The target was a lipoyl-binding domain-containing protein from the Terrabacteria group, and the sequence used may cover only part of it.

Target sequence: MADLCIIEKWAENLNEATVSRWLVEEGDEVLAGDALCEIITDKATFEYEAERDGIVKAIYCPPRSTVPVGFVIAFIGGPDEEPPADVRERNEALMAEHRAAAVEELDLDLDLDLGAVRGKRERRRRGEDSAVRGTPAARKLARDRDVTLEEVATALGIKGVVSEEDVRRFVGEERAHG

Its binding site combined strand residues with a helix and the loop that followed it. The design was a helical minibinder of 69 residues.

Starting binder sequence: SYYELVYERKERLREMIEEIRRRFPPDNEEARRLIRILEKILREKNGEPYLHTLLDIGMELYEKFMRNQ

On the strand side, binder Y2 lay against target I40, T41 and D42, while binder H52 and T53 made backbone hydrogen bonds to target E16. Binder Y50, T53, L54 and I57 covered the target helix from H98 to L106, and the binder's second helix met the leucine-rich loop beyond it.

All structures and binding effects described here were computed, and none was measured. Each mutant was made from the best design so far, called the baseline, and compared with it.

## E60D

The swap E60D left predicted affinity about the same. Binder E60, in the third helix, formed a salt bridge with target R99, and the shorter aspartate formed it too. Either acid evidently reached the arginine. The starting design remained the baseline.

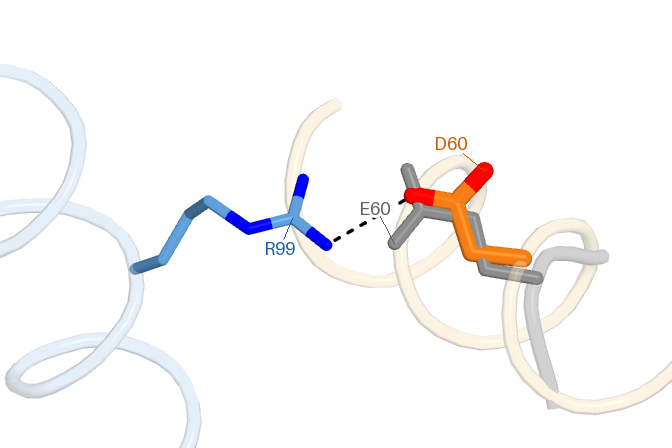
E60D beside target R99, with the old side chain in gray, the new one in orange and target residues in blue. Here and below, any dashes link polar atoms that lie close in one sampled model; the text counts only contacts that most of the models share.

## E30K and L54I

Together, E30K and L54I were expected to reduce affinity. Binder position 30, in the second helix, only grazed target L112 with either charge. In the third helix, I54 kept the leucine's contacts with target A102 and L106 and added L108, while binder I37 lost L108. The branched isoleucine may have disturbed the shared packing, although the two swaps were not separated. Neither was kept.

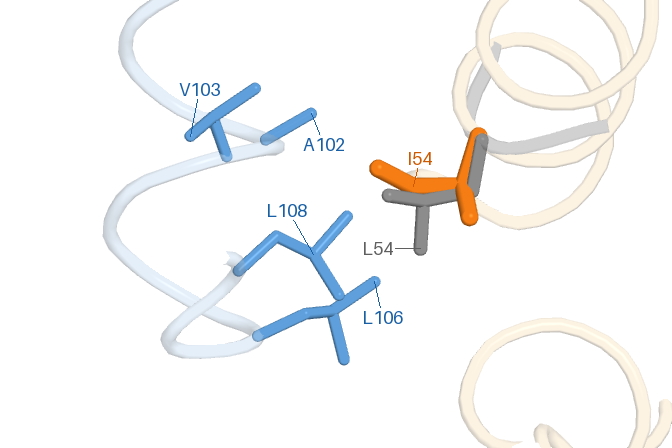
L54I with target A102, V103, L106 and L108, the old binder overlaid on the new pose.

## E44K

Predicted affinity was higher with E44K. This binder loop residue had rested on target L106, and the lysine only brushed L106 and E105. Binder Y50 picked up target N15 as P49 lost it, and binder I41 lost target L108. Since packing did not obviously improve, relief of repulsion near the acidic E105 was a plausible cause. The mutant became the baseline.

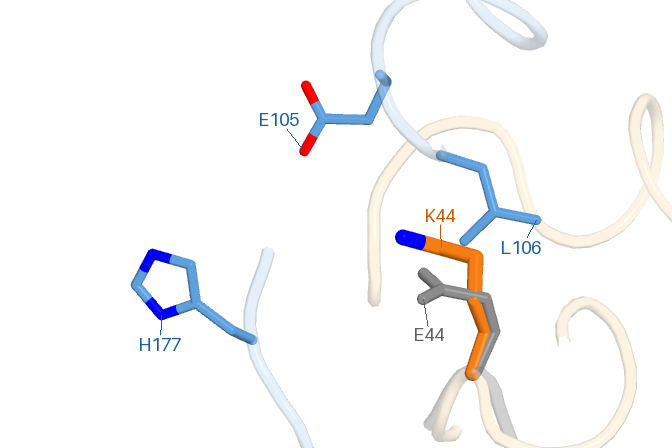
E44K with target E105, L106 and H177, the old binder overlaid on the new pose.

## D56V

D56V made no appreciable difference to predicted affinity. In the binder's third helix, the aspartate had skimmed target T66 and R99, whereas valine skimmed only R99. Binder L61 gained a contact with target L110. The acid seemed too loosely engaged for its charge to matter much, and the swap was dropped.

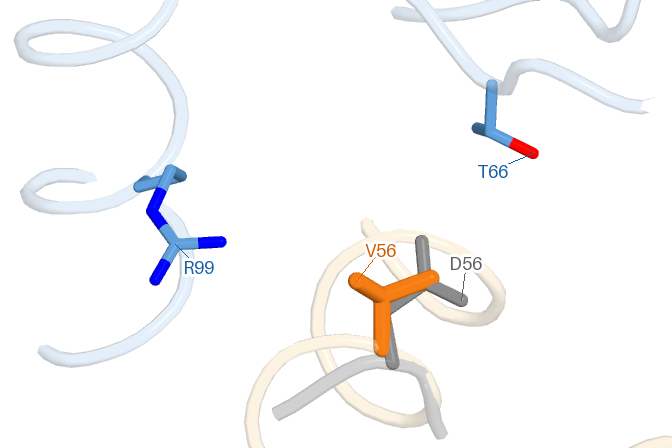
D56V near target T66 and R99.

## Y50H and K64E

Combining Y50H with K64E was predicted to destabilize the complex. Binder Y50, in the loop before the third helix, had spread across target N15, H98, A101, A102 and E105. Histidine kept the middle three and hydrogen-bonded to E105, but lost N15. In the third helix, binder K64 had lain against target L114, and glutamate found no lasting partner. Reduced coverage at either position could have explained the result. The baseline stood.

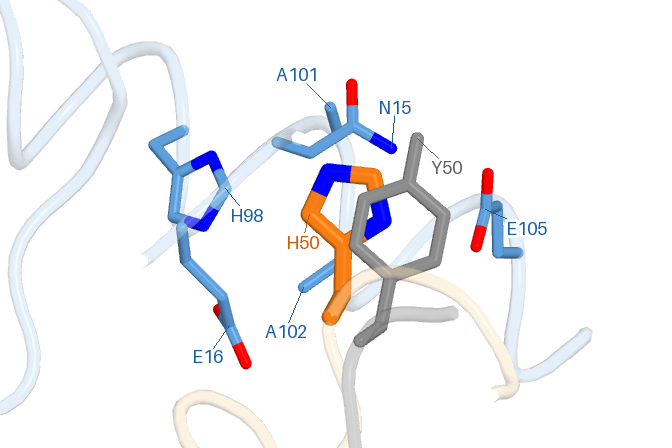
Y50H among target N15, E16, H98, A101, A102 and E105.

## E30D and Y50H

Pairing E30D with Y50H gave a predicted loss. The shorter acid at binder position 30 gave up packing on target L112 and merely brushed L114 and G115. H50 again hydrogen-bonded to target E105 and lost N15, while binder K44 gained a salt bridge to E105. Two losses sharing Y50H suggested that the smaller, more polar ring suited this surface less well, though it was never tested alone. Both swaps were discarded.

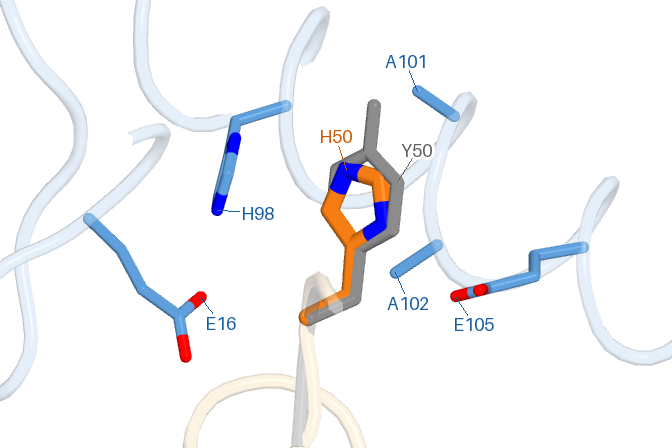
Y50H with target E16, H98, A101, A102 and E105, the old binder overlaid on the new pose.

## L34N and E48T

The mutant carrying L34N and E48T had lower predicted affinity. Binder L34, in the second helix, lost its faint contact with target L112 on becoming asparagine, and loop position 48 had no steady partner before or after. The binder shifted, its K40 gaining packing on target D109 and a salt bridge to D113 while its Y50 lost target N15. These contacts did not single out a cause, and the mutant was set aside.

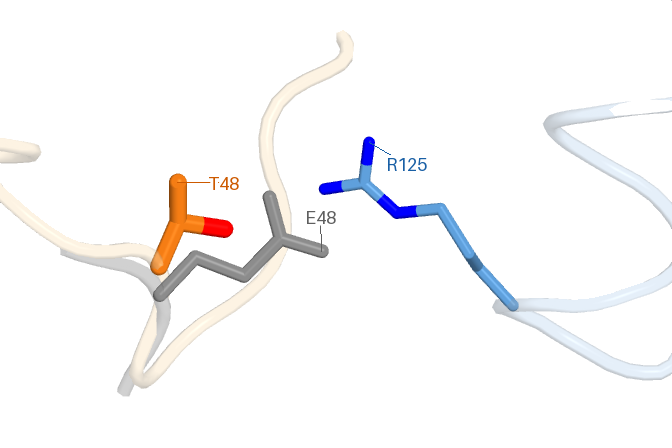
E48T with target R125, the old binder overlaid on the new pose.

## I41L and E48D

I41L with E48D was expected to reduce affinity. In the binder's second helix, leucine rested on target L106 just as isoleucine had. Binder D48, however, came close to target E105, where the glutamate had made no steady contact. The pose moved, adding packing between binder P49 and target N15 and a backbone hydrogen bond from binder L51 to target E16. Repulsion between the acids may have outweighed these additions, but I41L could also have contributed. Neither swap was retained.

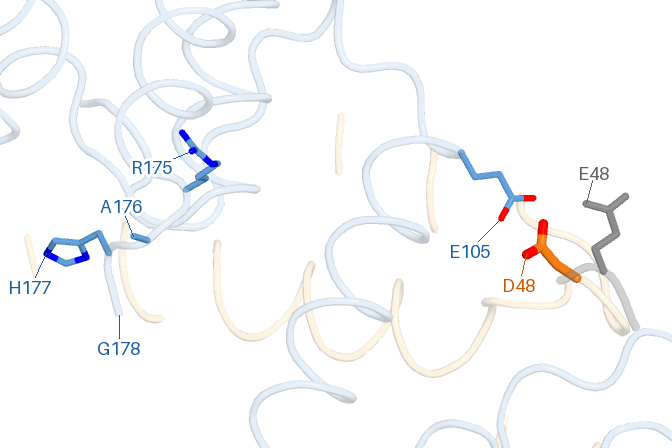
E48D with target E105, R175, A176, H177 and G178.

## H52L

H52L was predicted to stabilize the complex. At the start of the binder's third helix, both residues made a backbone hydrogen bond to target E16 and lay against target T66, so the contacts alone did not explain the gain. A backbone bond needs no polar side chain, and leucine may have fitted the threonine's methyl group better or cost less to remove from water. This mutant became the baseline.

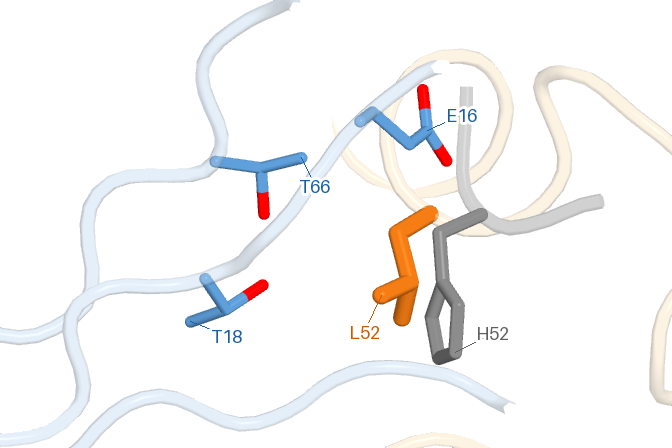
H52L beside target E16, T18 and T66.

## N28D

With N28D, predicted affinity was essentially unchanged. This loop residue before the binder's second helix had no lasting target contact as either amide or acid. The pose shifted and binder I37 lost target L110, at no evident cost. The swap was not kept.

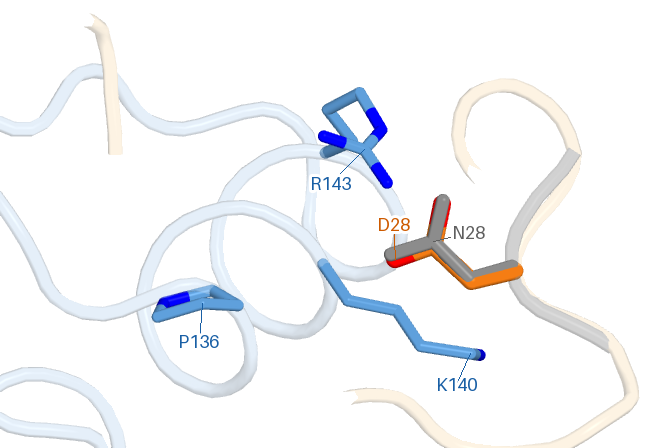
N28D with target P136, K140 and R143, the old binder overlaid on the new pose.

## Y50K and L54N

A predicted loss followed from Y50K and L54N together. Binder K50 kept the tyrosine's contacts with target H98, A101 and A102 and formed a salt bridge to E105. Binder N54 still met target L106 but lost A102. The pose shifted, bringing binder I57 onto target V103. Putting two polar groups on a largely nonpolar helix face probably cost more than the salt bridge returned, though each swap's share was unknown. The baseline was unchanged.

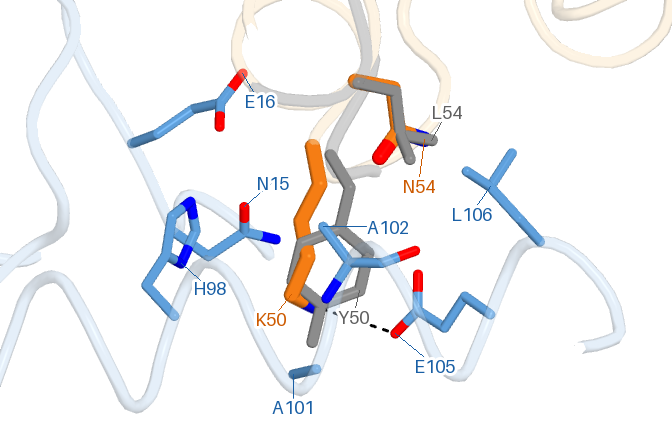
Y50K and L54N with target N15, E16, H98, A101, A102, E105 and L106, the old binder overlaid on the new pose.

## E29P

E29P had little effect on predicted affinity. The glutamate, at the start of the binder's second helix, had no steady partner, and proline just grazed target R145 and D146 in a shifted pose. Binder R32 gained a salt bridge to target E174 and binder R33 met target D146, but binder R9 approached the like-charged target R64. These changes may have cancelled or simply mattered little. The proline was not carried forward.

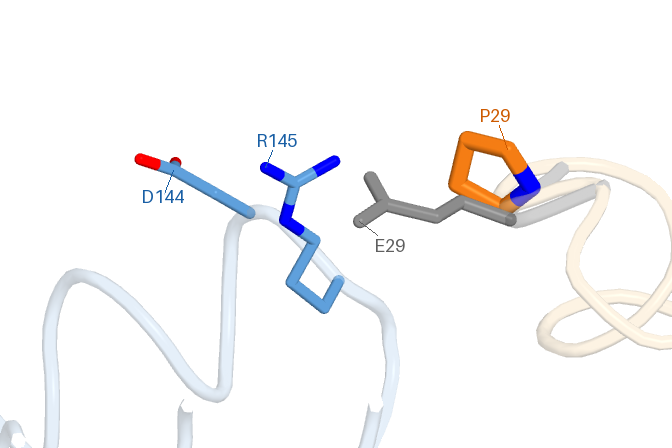
E29P with target D144 and R145, the old binder overlaid on the new pose.

## R36T

The swap R36T was predicted to be roughly neutral. Neither side chain at this position in the binder's second helix engaged the target steadily. Neighboring I37 lost target L110, again suggesting that this contact was dispensable. The baseline kept its arginine.

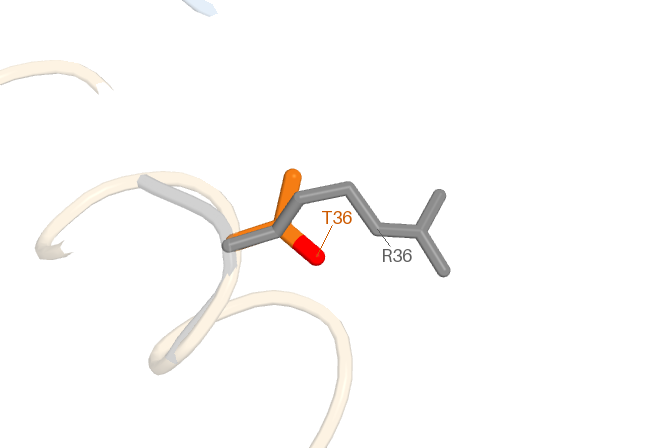
R36T, the old binder overlaid on the new pose, with no target residue close enough to be drawn.

## Y50M

Predicted affinity held about level with Y50M. Methionine covered target H98, A101, A102 and E105 as the binder's tyrosine had, although the pose shifted and binder Y2 lost target I40. The position therefore seemed to need no aromatic ring, provided a sizeable, mostly nonpolar side chain covered the helix. Tyrosine stayed in the baseline.

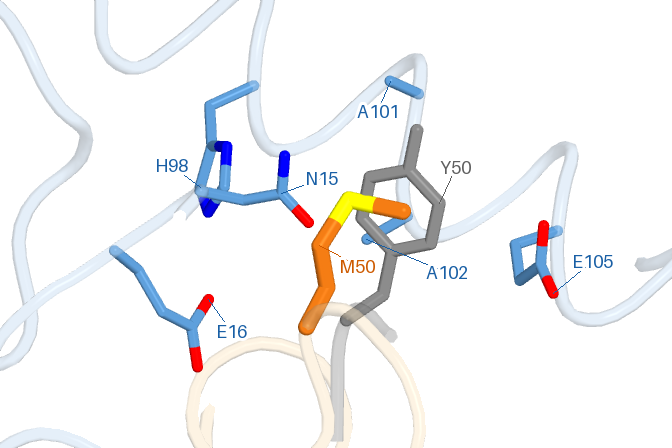
Y50M with target N15, E16, H98, A101, A102 and E105, the old binder overlaid on the new pose.

## N46P and E60D

N46P combined with E60D was expected to enhance affinity. Binder position 46, in the loop between the second and third helices, had no steady target contact either way, and D60 preserved the salt bridge to target R99. The pose shifted, with binder Y2 losing target I40 and binder I37 losing target L110, so no new contact explained the gain. Because E60D alone had been neutral on the starting design, proline was the likelier cause, perhaps by stiffening the loop, but it was not tested alone. Both swaps entered the baseline.

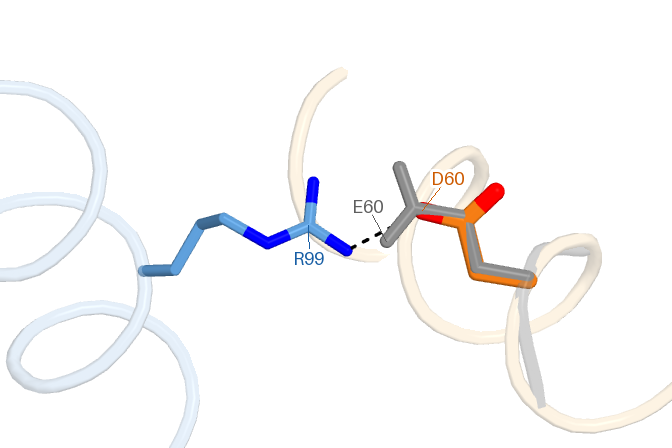
E60D with target R99, the old binder overlaid on the new pose.

## S1N and K44I

S1N and K44I together brought no clear change in predicted affinity. The binder's first residue only brushed target I40 in either form, and I44 lay against target L106 as the lysine did in this baseline. That an uncharged residue served about as well suggested that the earlier predicted gain came more from removing glutamate than from adding positive charge. Neither swap was adopted.

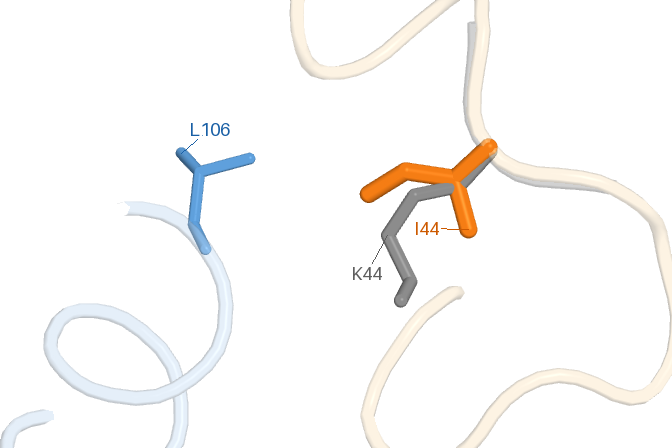
K44I with target L106, the old binder overlaid on the new pose.

## P49H

P49H left predicted affinity much as it was. The binder's loop proline had grazed target N15 and E105, and histidine added an equally light touch on N13. Binder Y2 regained target I40 as binder L5 lost it. The position appeared peripheral, and the proline stayed.

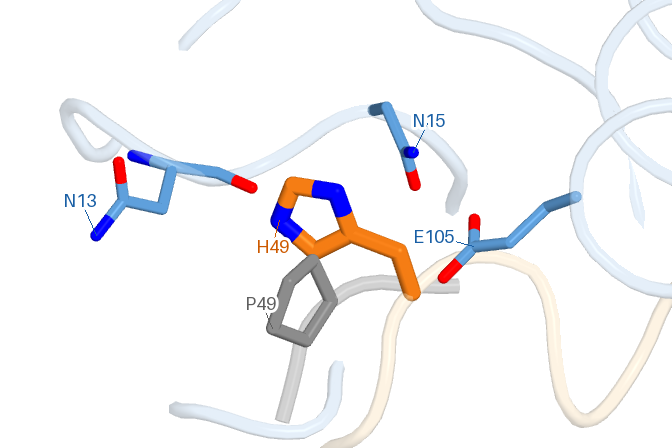
P49H near target N13, N15 and E105.

## L34H

L34H produced neither a predicted gain nor a loss. Histidine gave up the binder leucine's faint contact with target L112, and the pose shifted. That contact apparently mattered little, so its disappearance was unlikely to explain the earlier result with L34N and E48T. The swap was left out.

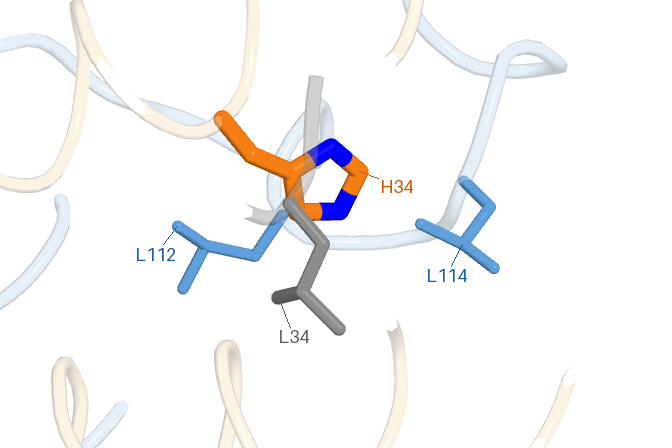
L34H with target L112 and L114.

## The resulting design

The best design carried E44K, N46P, H52L and E60D. Its predicted affinity was far higher than that of the starting binder, and its interface was modelled with confidence.

Final binder sequence: SYYELVYERKERLREMIEEIRRRFPPDNEEARRLIRILEKILRKKPGEPYLLTLLDIGMDLYEKFMRNQ

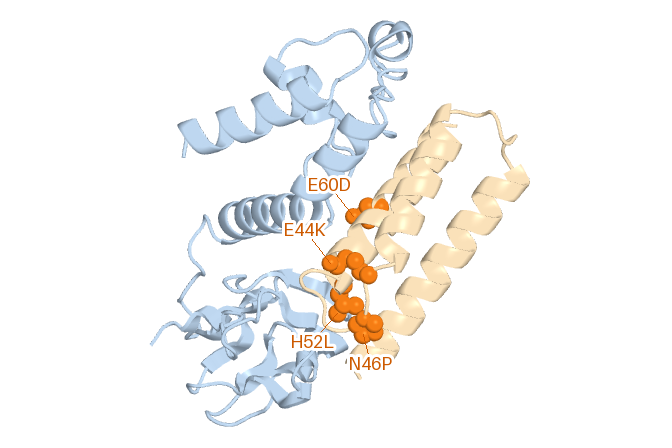
The whole final complex, with the target in pale blue, the binder in pale orange and the side chains that differ from the start as orange spheres.

## What the predictions favored

The modelled interface centered on binder positions 50 to 57. The backbone at 52 and 53 bonded to target E16, and the T53 side chain added hydrogen bonds to target E16 and H98. The predictions favored leucine over histidine at 52, against target T66, and a large, mostly nonpolar residue such as tyrosine or methionine at 50, across the target helix. Leucine remained the preferred residue at 54, over target A102 and L106, while binder I57 lay on target R99 and either acid at 60 paired with that arginine.

Around this center, binder I37, K40, I41 and K44 enclosed target L106 and L108, with lysine or isoleucine acceptable at 44. Proline at 46 was favored in company with D60. Binder Y2 and L5 covered target T18 and I40 to D42, binder E8 and R9 bonded to target R64 and T66, and binder K64 paired with target D113, although most of these residues were never varied.

The predictions argued against glutamate at 44 and, less firmly because the swaps came in pairs, against aspartate at 48, both near target E105. With the same reservation, they disfavored histidine or lysine at 50 and isoleucine or asparagine at 54. Added salt bridges and hydrogen bonds did not by themselves bring a predicted gain, and the single swaps at binder positions 28, 29, 34, 36, 49 and 56 offered little either way.